The target is a stress responsive protein from Bacillales.

Target sequence: MNTSNIKHMVVFKLHGGKNNANAEQFLKISEEELTTIPGVEQFEVLRQVSAKADYDYGFSMVFANQAAYEAYNNHPVHTQYVAERWMKEVSSFQEIDFQIFE

Starting nanobody (VHH), numbered sequentially along the chain: QLQLVETGGGLVKPGGSLRLSCVVSGFKITNSVMAWVRQAPGKELEWVSSILPSEDLTYYEDSVKGRFTISTDNAKNTLYLQMSSLKPEDTAVYYCARYGSDGSEPGKFHWGQGTQVTVSS

All structures and binding outcomes described here are computed predictions, and none has been measured experimentally.

The first variant carries K108→E in the binder's CDR3, and the predicted result is an improvement. Lysine and glutamate both only graze target F93, so direct contacts do not explain the gain. The reversal of charge may suit the surroundings of this peripheral position. E108 is carried forward.

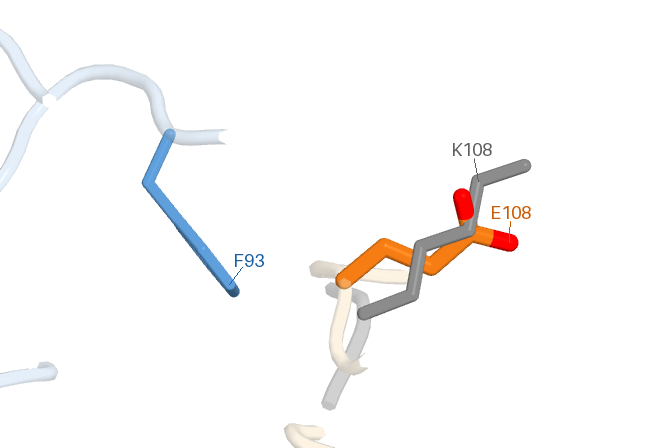
K108→E beside target F93, with the old side chain in gray, the new one in orange and the target in blue. Only one of the repeated predictions is pictured each time, with dashes for its possible hydrogen bonds; the text counts only contacts that most of the models share.

As a result of Y59→Q in CDR2, much of the predicted affinity is lost relative to the best design so far. The tyrosine lies against A83 and E84 on a target helix, whereas the glutamine variant cannot be placed reliably on the target. A flexible amide is probably a poor substitute for the broad ring, and Y59 stays.

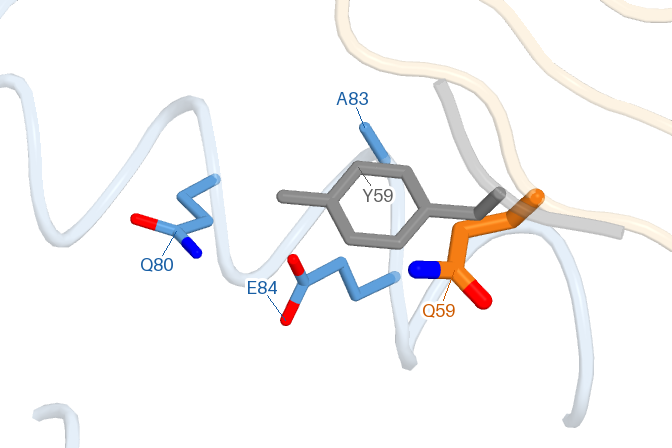
Y59→Q with target Q80, A83 and E84.

In terms of predicted binding, Y99→F in CDR3 makes the binder inferior to the best design so far. Phenylalanine keeps the ring's contacts with target V82, W86, M87 and F93 but loses the hydrogen bond to target E95. Binder L57 also parts from target Q80. The hydroxyl appears to be a useful polar anchor beside this hydrophobic patch, and Y99 is retained.

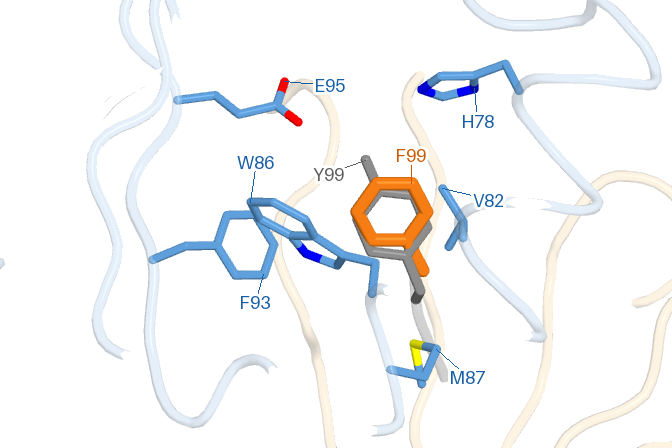
Y99→F among target H78, V82, W86, M87, F93 and E95.

As a variant of the best design so far, Y59→H is predicted to be a far weaker binder. No dependable binding arrangement emerges, so the histidine's contacts cannot be described. Aromatic character alone seems insufficient here, perhaps because the smaller, more polar ring cannot cover target A83 and E84 as tyrosine does. The substitution is dropped.

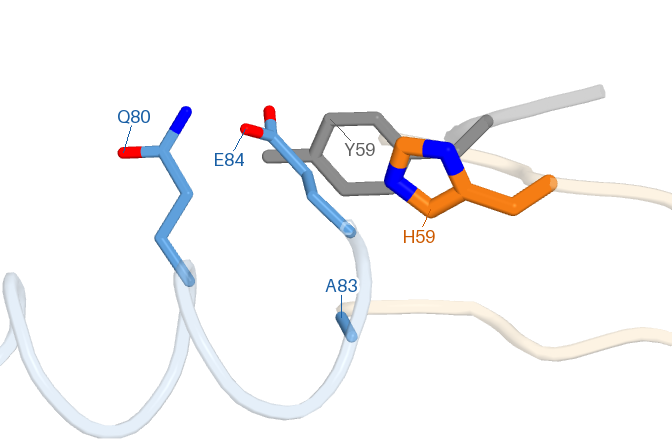
Y59→H with target Q80, A83 and E84.

For S50→V in CDR2, the prediction is a large setback. Serine sits against target A83 and forms a hydrogen bond to its backbone, while the valine variant has no reliably modelled position on the target. Valine removes the hydroxyl and adds branched bulk, either of which could disturb such a close approach to the helix. S50 stays.

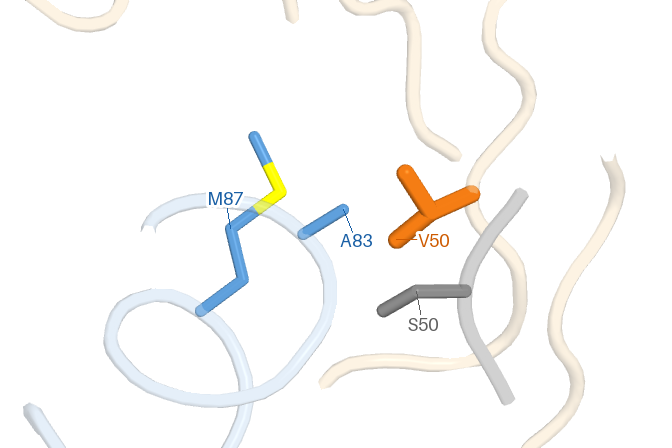
S50→V near target A83 and M87.

With E108→M, predicted affinity falls sharply. Methionine, like glutamate, makes only marginal contact with target F93. Elsewhere, binder A35 gains contact with target M87, and binder F109 loses contact with target V90. Removing the carboxylate may alter how this stretch of CDR3 settles, although the local contacts do not account for so large a loss. E108 is kept.

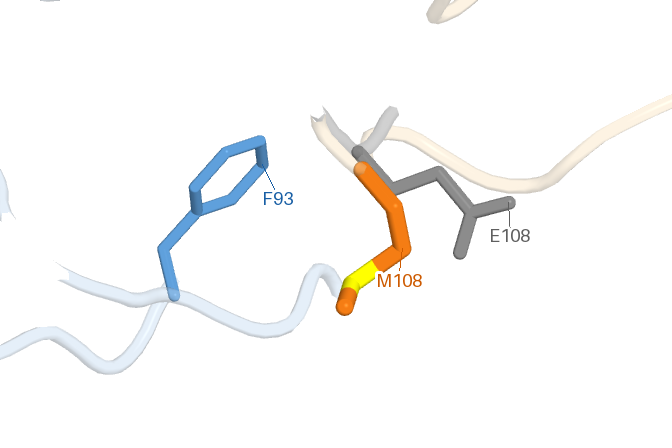
E108→M beside target F93.

In modelled binding, G100→S in CDR3 leaves the binder on par with the best design so far. Neither residue touches the target consistently. A hydrogen bond appears between binder framework residue E44 and the backbone of target G16, but it brings no clear overall benefit, and this variant is not adopted.

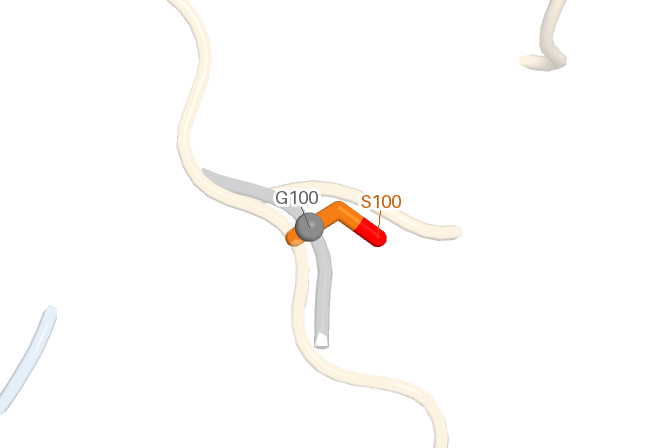
G100→S, with no target residue close enough to be drawn.

The variant with L52→V in CDR2 is expected to bind about as well as the best design so far. Leucine reaches target T79 and Q80, whereas the shorter valine reaches only T79, and binder A35 gains contact with target M87. The position seems to tolerate a smaller aliphatic side chain, but with no advantage to valine, L52 remains.

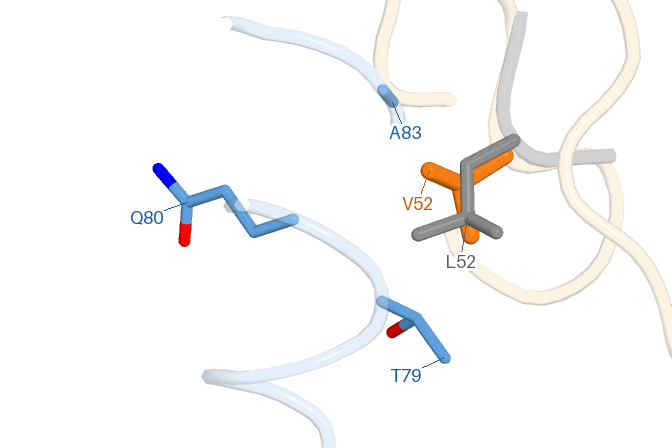
L52→V with target T79, Q80 and A83.

For L52→I, the computed outcome is a neutral change. Isoleucine preserves the contacts with target T79 and Q80 and extends to A83, while binder A35 again meets target M87. The similar showing of leucine, valine and isoleucine suggests that the exact shape of this nonpolar side chain matters little. Leucine stays in place.

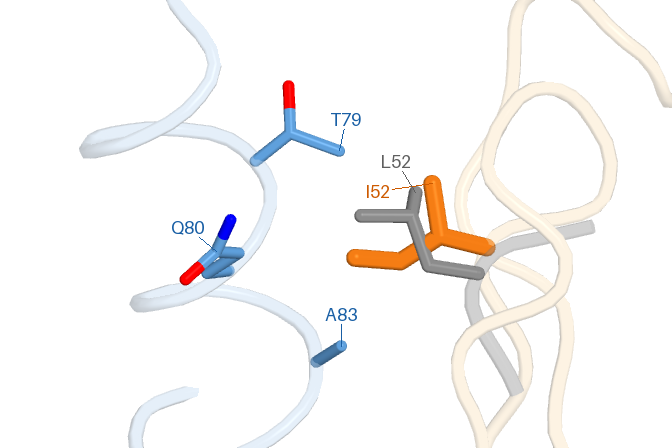
L52→I with target T79, Q80 and A83.

As a result of L57→H in CDR2, predicted affinity is lost. Leucine rests against target Q80, but histidine finds no lasting partner. New contacts of binder A35 with target M87 and binder L52 with target A83 do not compensate. Leucine plausibly suits the aliphatic portion of the glutamine better than a polar ring does, and it is retained.

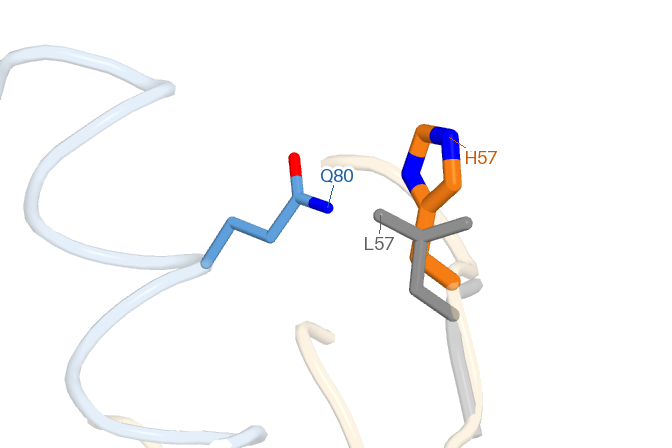
L57→H beside target Q80.

In terms of predicted binding, S50→Y makes the binder far inferior to the best design so far. Where serine hydrogen-bonds to the backbone of target A83, tyrosine yields no trustworthy model of the complex. Its hydroxyl sits at the end of a much larger side chain that probably does not fit. Together with the valine result, this points to a need for a small polar residue, and S50 is kept.

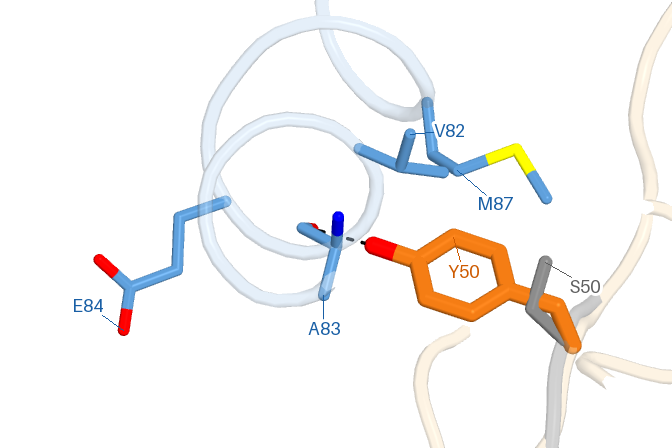
S50→Y with target V82, A83, E84 and M87, the old binder laid onto the new pose.

As a variant of the best design so far, S101→L in CDR3 is predicted to be a stronger binder. The hydrogen bond to target N73 comes from the binder's backbone and survives the substitution, while the leucine side chain adds contact with target T79. Elsewhere, binder E44 hydrogen-bonds to the backbone of target G16, binder G107 forms a main-chain hydrogen bond with the backbone of target E95, and binder F109 meets target S92. The added nonpolar contact may help seat CDR3 along the target strand. L101 is carried forward with E108.

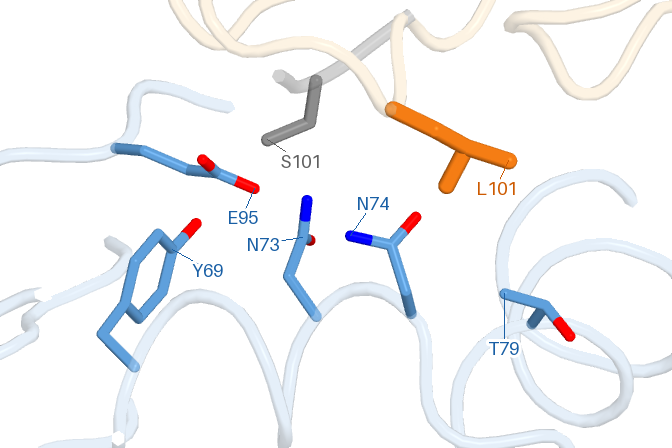
S101→L among target Y69, N73, N74, T79 and E95.

On this new background, E108→W is a predicted setback. Despite its size, tryptophan only brushes target F93, as glutamate does. Its neighbours fare worse: binder G107 loses the backbone hydrogen bond with target E95, and binder F109 separates from target S91 and S92. As with methionine, a hydrophobic residue here seems to unsettle the adjacent loop without adding useful contact. E108 stays.

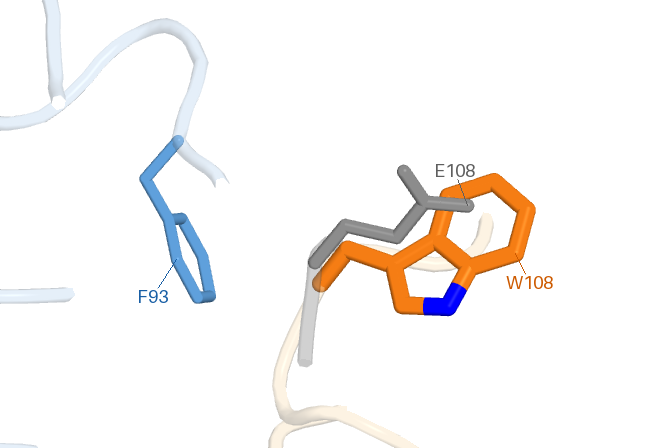
E108→W beside target F93.

With Y59→T, modelled affinity declines. Threonine still touches target E84 and makes a hydrogen bond to the backbone of target A83, but the ring's packing against A83 is gone. The new bond apparently does not repay that loss. Since glutamine and histidine also fall short, the broad tyrosine surface is likely what matters, and Y59 is retained.

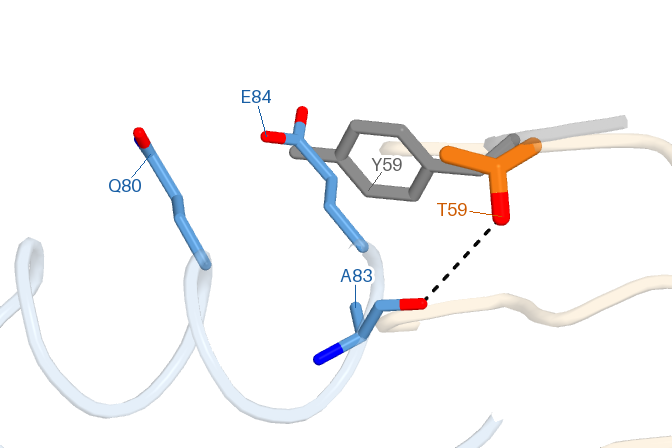
Y59→T with target Q80, A83 and E84.

In predicted binding, G100→S, now made next to L101, renders the binder superior to the best design so far. Position 100 has no persistent target contact before or after, and the only gain is between binder L52 and target Q80. The effect is presumably indirect, perhaps because serine restricts a backbone that glycine leaves flexible. The same substitution is neutral beside S101, so its value appears to depend on its neighbour. S100 is carried forward.

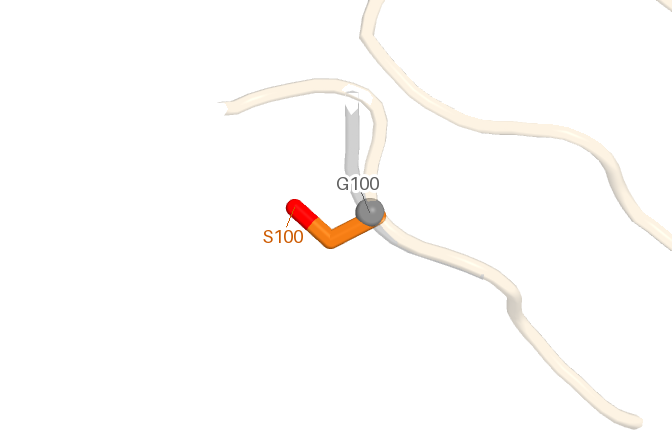
G100→S, with no target residue near enough to appear.

The variant with G107→H in CDR3 is expected to bind more weakly than the best design so far. Histidine contacts target F93 and E95 and hydrogen-bonds to E95, but glycine's backbone-to-backbone bond with that residue disappears. Binder A35 also loses target M87, and binder F109 loses target S92. Glycine probably permits a close approach to the strand that the larger residue hinders, and G107 is kept.

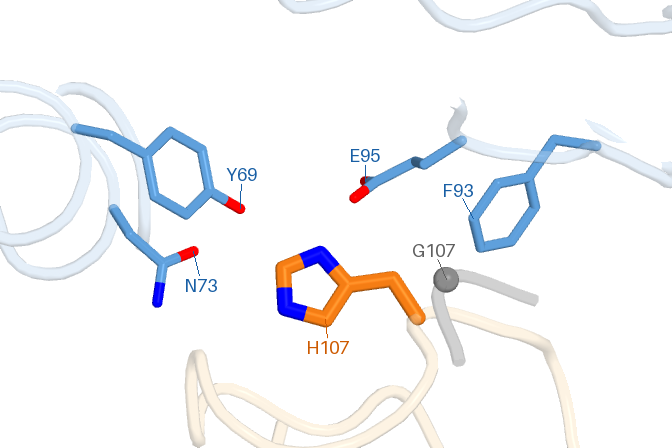
G107→H with target Y69, N73, F93 and E95.

The best design overall is G100→S/S101→L/K108→E. It is predicted to bind far better than the starting nanobody, and its interface is modelled with confidence.

Final sequence: QLQLVETGGGLVKPGGSLRLSCVVSGFKITNSVMAWVRQAPGKELEWVSSILPSEDLTYYEDSVKGRFTISTDNAKNTLYLQMSSLKPEDTAVYYCARYSLDGSEPGEFHWGQGTQVTVSS

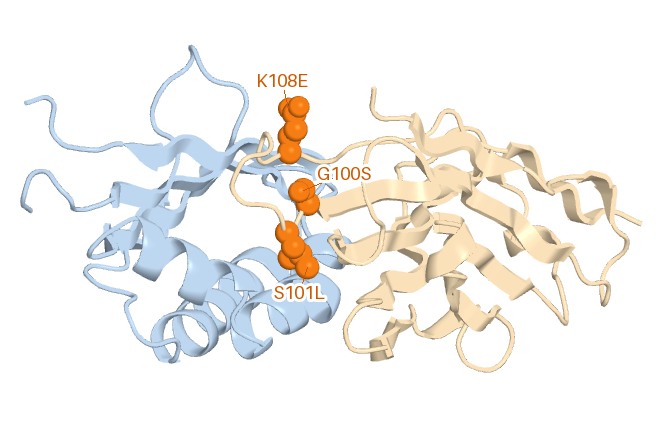
The whole final complex, with the target in pale blue, the binder in pale orange and the side chains that differ from the start as orange spheres.

The predictions favor a binder that covers the target's helical surface from T79 to K88 and the adjoining strand from S91 to E95. Binder V33, A35, W47, Y99 and F109 gather around target M87 and its hydrophobic neighbours, although only Y99 among them is varied here. That position favors tyrosine, whose hydroxyl reaches target E95. In CDR2, the preferred residues are a small hydrogen-bonding serine at 50, leucine at 57 and the broad tyrosine ring at 59, while 52 accepts leucine, valine or isoleucine. In CDR3, they are leucine at 101 against target T79, serine at 100 alongside that leucine, glycine at 107 for backbone pairing with the strand, and glutamate at the peripheral position 108.

The predictions disfavor added bulk at binder positions 50 and 107, smaller polar replacements for Y59, histidine at 57, removal of the Y99 hydroxyl, and lysine or large hydrophobic residues at 108. They also suggest that a new side-chain contact is most useful when it leaves the existing packing and backbone hydrogen bonds intact.